The binder covers a largely strand-built face of a PepSY domain-containing protein from Rhodobacterales. This surface is rich in charge, with acidic and basic side chains interspersed with tyrosines.

Target sequence: MLKRSVQILALATLIPVAALASSDKPSPDVEAKIRATLTEQGYEVRKVEKEDGEYEAYALKDGQKLEIYMNDKMEIIRIEED

Starting sequence of the 87-residue minibinder: QNNRRNRLIKRRILRLIRRAEYAYIRQLPPAVRAAGRAIIESDAAWDADDDAGQGQGRSLQQEVRIALRRGIKLHRKIMRAKRALLA

Structure prediction before any mutation:
């Protein structure tokens, strides 16, 4: 009688469906760091989104709507006017 | 003089783009449709944010370019949500 071997390489990723549905949202920790960094530089941050490994802050400065792109190291990659 | 008109044209273009995206996501599974709706509503709220300063004196051509750039970005966000939620 052969023993049944069930080797399930189950990488149980418990990623909830809600997290996938909100893939354009950064983690709260990253958002807080971005908001703090940009606020120190004089930006008024309205929202922060995550996009393809980058973060995008929608912010105001001097009456101008801006879209500020940042990397994981909290460095500004580029700024676009809206 | 024409700055307000140019901004209104930009906003109208973005509203039309959002209506097209609503029609698109209506055909998608419920989870993707919910994510897509949230993305579209966030874009609309940013567009309507009246605290955004004085107009920049932009030409009509520049306002149209901005609207198209934002529209492309809006569509890309929806497609990313679709990819993430569908295999």
């Amino acid at each position: 009688m052969l023993k049944r071997s069930v080797q399930i390489l189950a990488l149980a990723t418990l990623i909830p469906v809600a997290a996938l549905a909100s893939s354009d949202k950064p983690s709260p920790d990253v958002e807080a760091k971005i908001r703090a960094t940009l606020t120190e530089q004089g930006y008024e941050v309205r929202k922060v989104e995550k996009e393809d490994g980058e973060y995008e802050a929608y912010a105001l400065k001097d009456g101008q709507k801006l879209e500020i792109y940042m990397n994981d190291k909290m460095e500004i990659i580029r700024i676009e006017e809206d | 003089q024409n700055n307000r008109r140019n901004r209104l044209i930009k906003r109208r273009i973005l509203r039309l783009i959002r209506r097209a995206e609503y029609a698109y996501i209506r055909q998608l599974p419920p989870a993707v449709r919910a994510a897509g709706r949230a993305i579209i509503e966030s874009d609309a709220a940013w567009d309507a944010d009246d605290d955004a300063g004085q107009g920049q004196g932009r030409s009509l051509q520049q306002e149209v370019r901005i609207a198209l750039r934002r529209g492309i970005k809006l569509h890309r966000k929806i497609m990313r949500a679709k990819r993430a939620l569908l295999a």

At the outset, the binder's second helix and the following loop lie against target R46, K47, Y58 and K65. Its third helix presents basic side chains to target E49, E56, E67, E80 and D82, and ends beside target L20. All structures and binding outcomes here are computational predictions, and none has been measured. Each mutant is made from, and compared with, the current lead, initially the starting design. Mutations always refer to the binder.

## Mutant 1: D50P

With D50P in place, the binder is predicted to outperform the starting design. Position 50 lies in the loop after helix 2, and neither aspartate nor proline holds a steady contact with the target. The benefit may be indirect: proline restricts the backbone and removes a charge from a very acidic stretch, which could help position its neighbours. This mutant becomes the current lead.

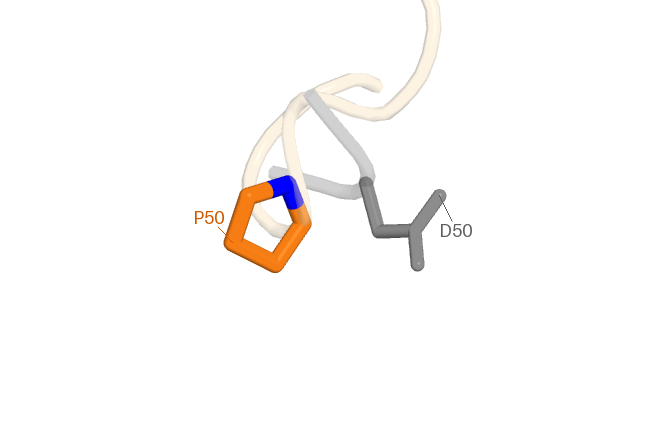
D50P, with no target residue near enough to draw; close-ups show the old side chain in gray, the new in orange and target residues in blue. These views use one predicted model apiece and draw its polar contacts as dashes; the discussion ignores those that don't recur across predictions.

## Mutant 2: D43W+R69Q+R70S

For D43W+R69Q+R70S, predicted affinity is sharply down. In the lead, D43 of helix 2 grazes target K47, while R69 and R70 of helix 3 form salt bridges with target E67 and D82, respectively. The mutant cannot be placed reliably on the target. Losing two positive charges opposite an acidic patch is a plausible cause, but the bulky tryptophan may also contribute.

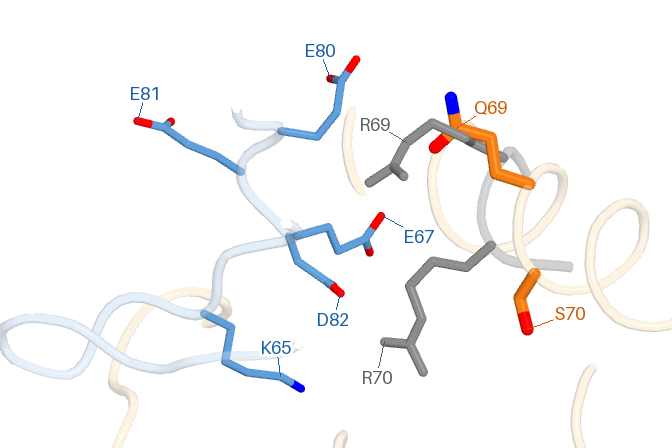
R69Q and R70S laid onto the earlier pose, with target K65, E67, E80, E81 and D82.

## Mutant 3: P50D+R58Q+M79Q

Under P50D+R58Q+M79Q, modelled binding is much worse. Loop residue R58 hydrogen-bonds to the backbone of target D82 in the lead, whereas P50 and helix 3 residue M79 have no lasting contacts. No dependable pose emerges. The reversion at position 50 undoes the earlier gain, but its share cannot be separated from those of the two glutamines.

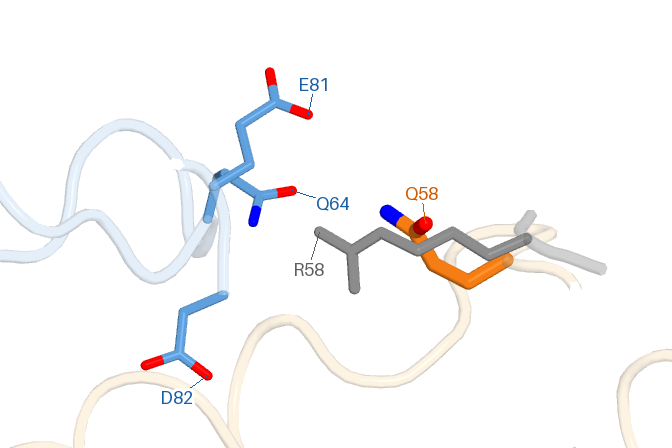
R58Q laid onto the earlier pose, with target Q64, E81 and D82.

## Mutant 4: K10M+I66M+R70K

K10M+I66M+R70K is expected to leave the complex about as strong as before. In helix 1, methionine gives up the salt bridge from K10 to target D82. In helix 3, I66 packs against D82, whereas M66 only brushes target E81 and D82. K70 preserves the arginine's bridge to D82, and binder Q56 gains packing against E81. Lysine appears adequate at position 70 in this combination. The lead is unchanged.

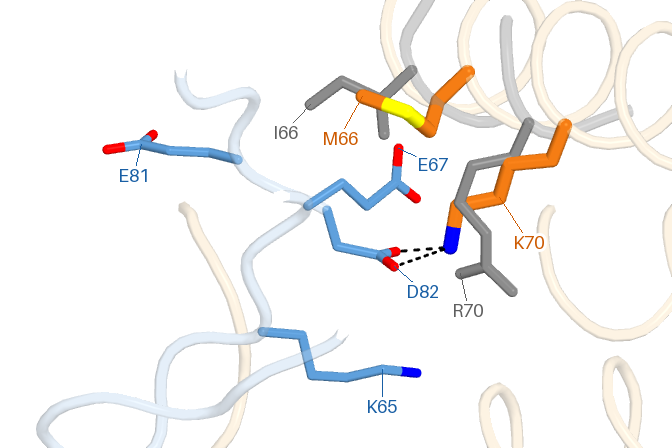
R70K and I66M, with target K65, E67, E81 and D82.

## Mutant 5: A20R

On this prediction, A20R would make little difference to binding. Neither side chain at this helix 1 position engages the target. Binder K10 gains a hydrogen bond to the backbone of target D82, and binder Q56 gains contact with target Q64, without evident benefit. The mutation is not kept.

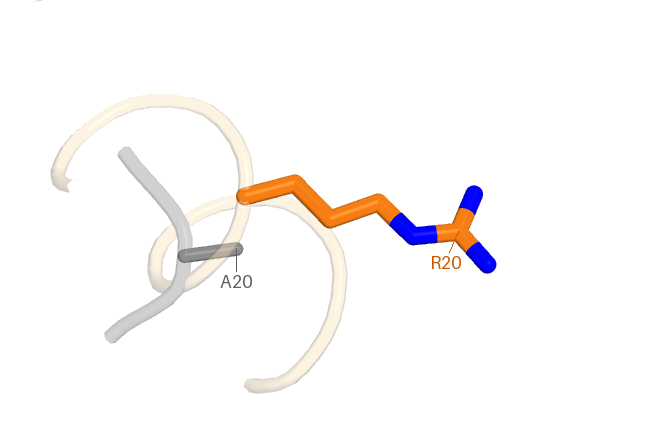
A20R, with no target residue close enough to be drawn.

## Mutant 6: R80V

Once R80V is in the sequence, computed affinity is lower. R80, late in helix 3, forms salt bridges with target D24 and E51, and the short, uncharged valine reaches neither. Binder R70 also loses its bridge to target D82. New bridges from binder R58 to D82 and from binder R69 to target E56 apparently do not compensate.

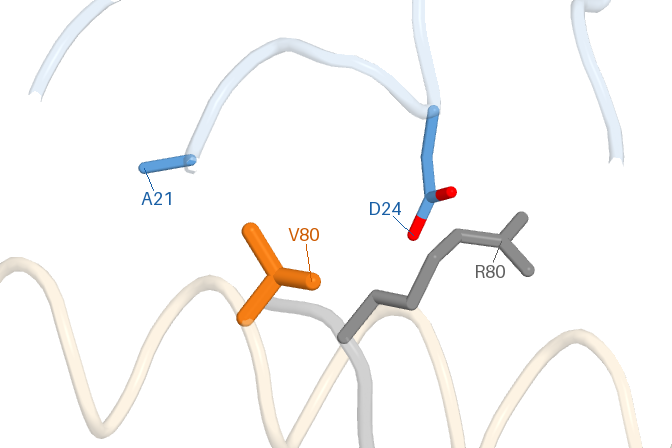
R80V, with the old binder laid onto the new pose and target A21 and D24 drawn.

## Mutant 7: A84Y

With A84Y in place, the binder roughly matches the current lead in predicted binding. Near the end of helix 3, alanine only skims target L20, while tyrosine packs against target L20 and S23. However, binder R80 loses its salt bridge to target D24, although it gains packing on target E51. These changes may cancel, and alanine is retained.

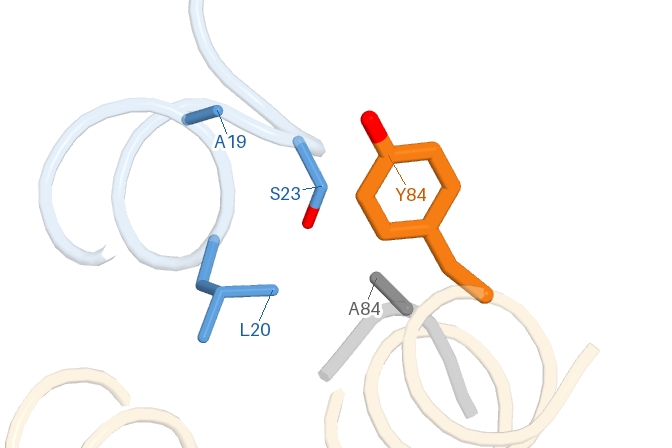
A84Y, with target A19, L20 and S23.

## Mutant 8: R80M

R80M registers a large drop in predicted affinity. Methionine is long and flexible, yet makes no steady contact in place of the salt bridges to target D24 and E51. As with valine, binder R58 forms a bridge to target D82 and binder R70 loses one. The two substitutions together suggest that position 80 needs positive charge as well as reach.

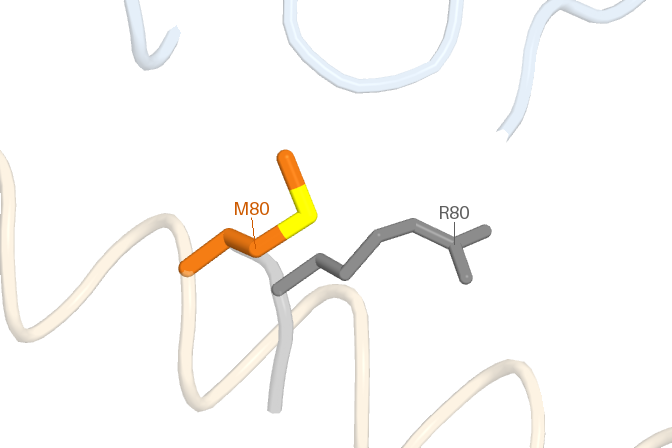
R80M, with the old binder laid onto the new pose and no target residue in drawing range.

## Mutant 9: D43Y

Under D43Y, binding is predicted to be far worse. The aspartate has only marginal contact with target K47, whereas tyrosine hydrogen-bonds to target Y58. Nearby contacts rearrange: binder D49 gains a backbone hydrogen bond to target K65, but binder D47 loses one, A52 stops packing on K65, and D51 loses its salt bridge to target R46. The new bond may come at the expense of the adjoining loop's fit.

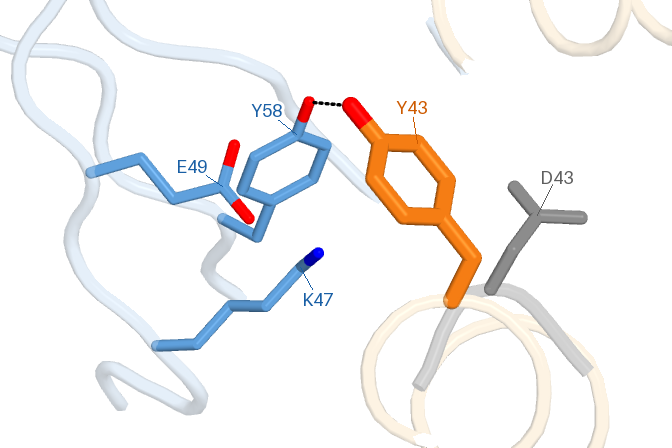
D43Y, with target K47, E49 and Y58.

## Mutant 10: A52H

A52H is expected to leave the strength of the complex essentially unchanged. The loop alanine packs against target K65, and histidine keeps no stable contact. Binder W46 also leaves target L60, while binder R69 gains packing on target E80. The alanine's packing seems dispensable, but histidine offers no advantage and is not adopted.

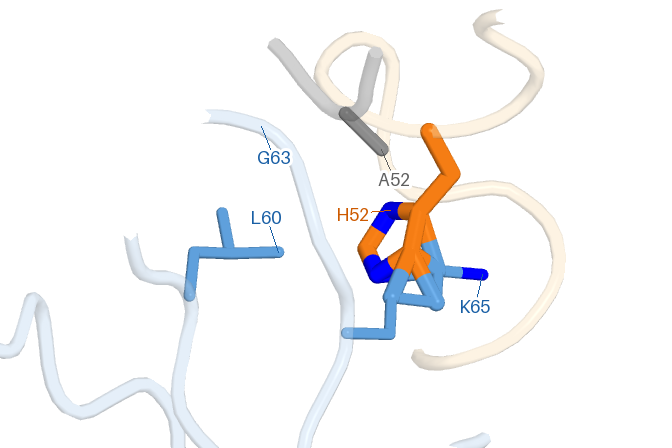
A52H, with target L60, G63 and K65.

## Mutant 11: K73R

On this prediction, K73R would make binding much weaker. From the middle of helix 3, K73 forms salt bridges with target E56 and E67 and hydrogen bonds with target Y58 and Y69. Arginine retains the charge, yet the mutant has no reliable pose. The likely interpretation is that this cluster suits lysine's compact ammonium group and accommodates a broad, planar guanidinium poorly.

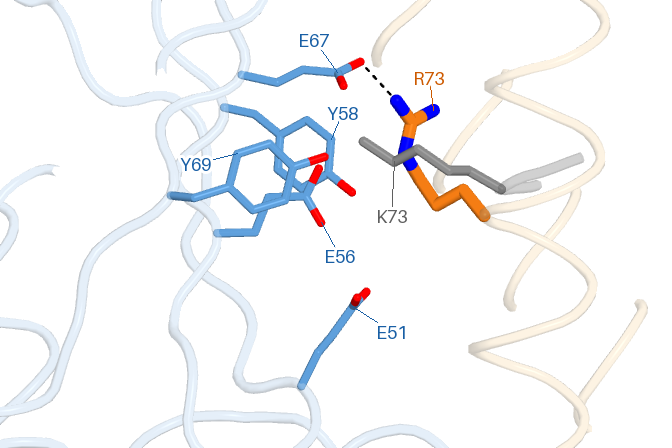
K73R, with target E51, E56, Y58, E67 and Y69.

## Mutant 12: A84I

Once A84I is in the sequence, modelled affinity is far lower. Isoleucine loses even the alanine's slight contact with target L20, and binder K77 loses its hydrogen bond to target Y58. These changes scarcely explain so large an effect. Size alone is unlikely to be responsible, since tyrosine is tolerated, but a β-branched side chain may disturb the end of the helix.

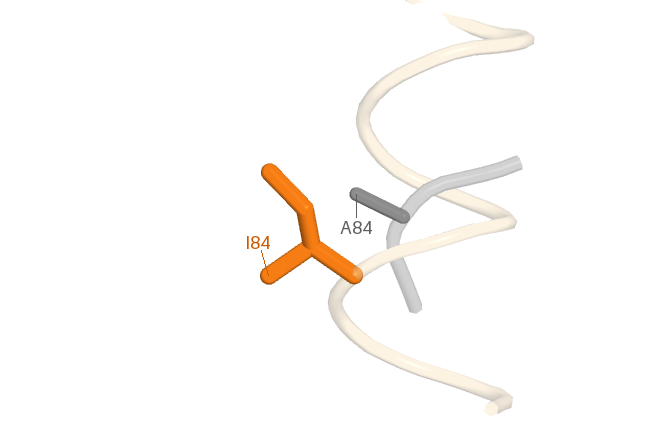
A84I, with the old binder laid onto the new pose and no target residue near enough to show.

## Mutant 13: R70E

With R70E in place, the binder is predicted to underperform the current lead. Arginine pairs with target D82, despite lying near the like charge of target K65. Glutamate instead sets a negative charge beside target E67 and D82. The loop contacts also shift, with binder D51 losing its bridge to target R46. Repulsion is a reasonable explanation, consistent with the tolerance of lysine in mutant 4.

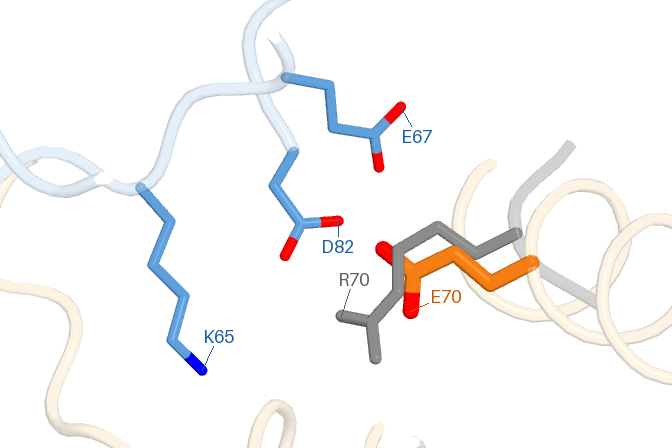
R70E, with target K65, E67 and D82.

## Mutant 14: S42Y+W46D+G53D

For S42Y+W46D+G53D, computed affinity falls steeply. In the lead, S42 of helix 2 hydrogen-bonds to target K47, and loop residue G53 makes a backbone-to-backbone hydrogen bond with target G63. W46, also in helix 2, packs against target R46, Y58, A59, L60, K65 and D82, and hydrogen-bonds to the last two. The mutant yields no trustworthy pose. Aspartate cannot reproduce the indole's broad packing, making W46D the chief suspect, although it is not tested alone.

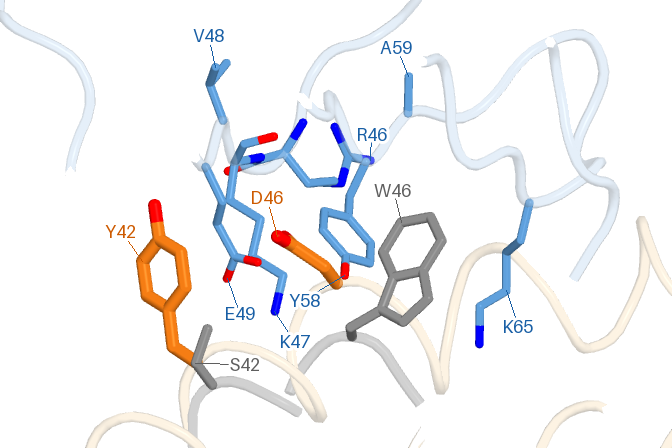
W46D and S42Y laid onto the earlier pose, with target R46, K47, V48, E49, Y58, A59 and K65.

## Mutant 15: D43N

Under D43N, predicted binding is much worse. Asparagine grazes target K47 just as aspartate does, but binder K77 loses its hydrogen bond to target Y58 and binder R80 its bridge to target E51. The local contacts do not account for this. Because both tyrosine and the similarly sized asparagine fare badly, the negative charge may matter, perhaps by attracting K47 or stabilizing the binder itself.

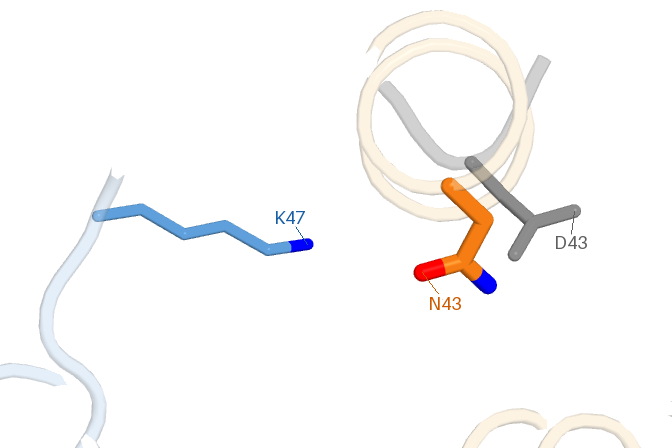
D43N, with the old binder laid onto the new pose and target K47 drawn.

## Mutant 16: K10R+K73L+L85I

K10R+K73L+L85I is expected to weaken the complex greatly. In the lead, K10 pairs with target D82, L85 at the end of helix 3 packs on target L20, and K73 links target E56, Y58, E67 and Y69. The mutant's placement is uncertain. Leucine can supply none of K73's polar interactions, so K73L is the probable cause, in keeping with mutant 11, though the two conservative mutations cannot be excluded.

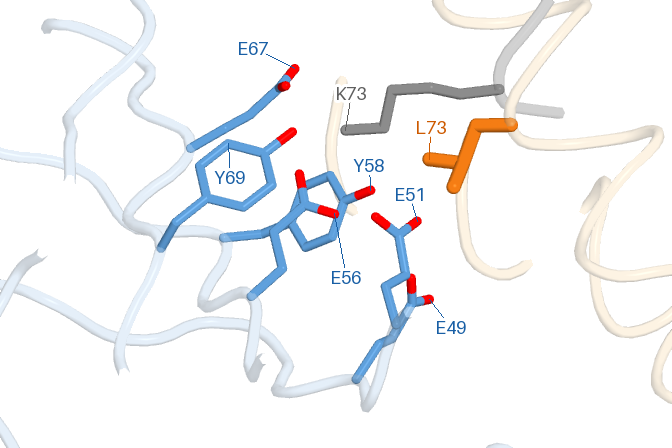
K73L laid onto the earlier pose, with target E49, E51, E56, Y58, E67 and Y69.

## Mutant 17: D49E+G55Q+R58H

On this prediction, D49E+G55Q+R58H would make binding stronger. All three positions lie in the loop between helices 2 and 3. Binder E49 keeps the aspartate's packing and salt bridge with target R46, and adds packing on target L60 and K65 and a backbone hydrogen bond to K65. Q55 loses the glycine's faint contact with target Q64. H58 exchanges the arginine's hydrogen bond to the target D82 backbone for packing and a hydrogen bond with target E81.

Binder D51 also moves from target R46 to K65, and binder K10 gains a hydrogen bond to the D82 backbone. Glutamate's extra reach and histidine's new partner could each help, but neither is isolated. This mutant becomes the current lead.

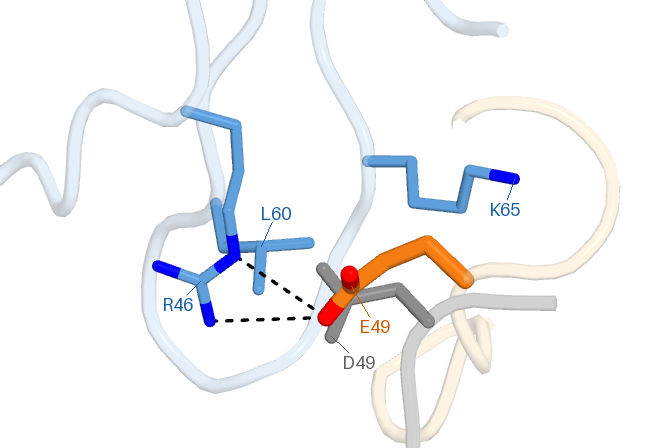
D49E, with target R46, L60 and K65.

## Mutant 18: A38E+E49D+P50D

Once A38E+E49D+P50D is in the sequence, predicted affinity is much lower. Position 38 in helix 2 has no steady target contact before or after. Binder D49 retains the salt bridge to target R46 and the backbone bond to target K65, but loses the glutamate's packing. D50 lacks the proline's light contact with target L60, G63 and K65, and binder D51 and A52 release K65 and G63, respectively. The loop seems to fit less closely, although the loss cannot be assigned to one mutation.

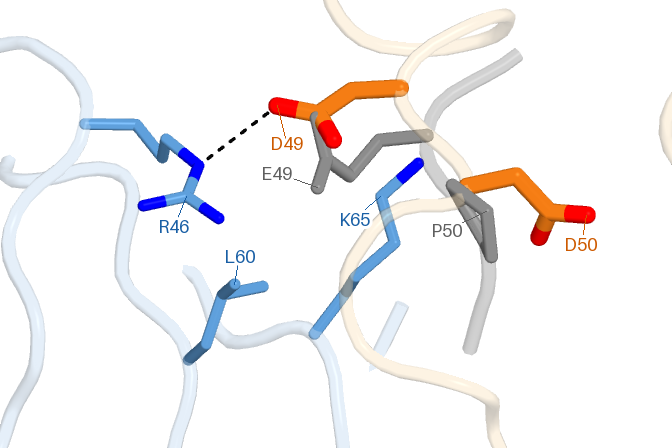
E49D and P50D, with target R46, L60 and K65.

## The final design and what the target favors

The best design overall is mutant 17, which carries D49E+D50P+G55Q+R58H. Its interface is modelled with confidence, and it is predicted to bind far better than the starting design.

Final sequence: QNNRRNRLIKRRILRLIRRAEYAYIRQLPPAVRAAGRAIIESDAAWDAEPDAGQQQGHSLQQEVRIALRRGIKLHRKIMRAKRALLA

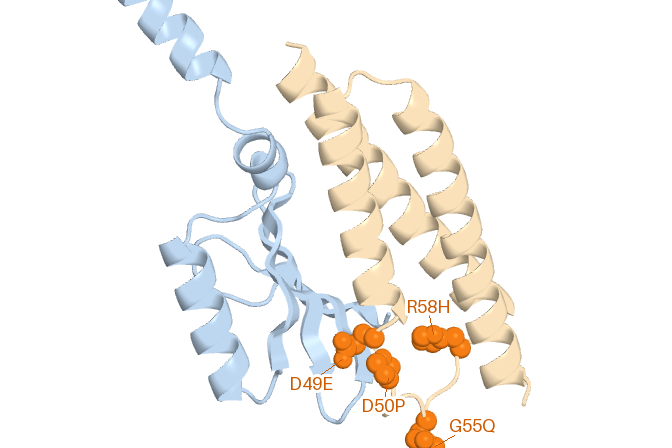
The final complex, with the target in pale blue, the binder in pale orange and side chains that differ from the start as orange spheres.

The predictions favor a binder whose third helix presents positive charges to the target's acidic residues. Position 73 appears to need lysine specifically, set among target E56, E67 and Y69. Position 70 favors a basic side chain facing target D82, and position 80 an arginine reaching target E51. Binder R69 and K77 extend this pattern to target E67 and E49, though neither is tested alone.

In helix 2, the models support keeping a large aromatic at position 46, against target R46, Y58 and K65, and aspartate at position 43 despite its sparse contacts. The loop, which holds every retained mutation, does best with proline at 50 and with glutamate at 49, glutamine at 55 and histidine at 58 taken together.

The predictions argue against hydrophobic replacements at 73 or 80, arginine at 73, an acid at 70, isoleucine at 84 and a return to aspartate at 50. Larger side chains at 20 and 52, or tyrosine at 84, bring no computed benefit.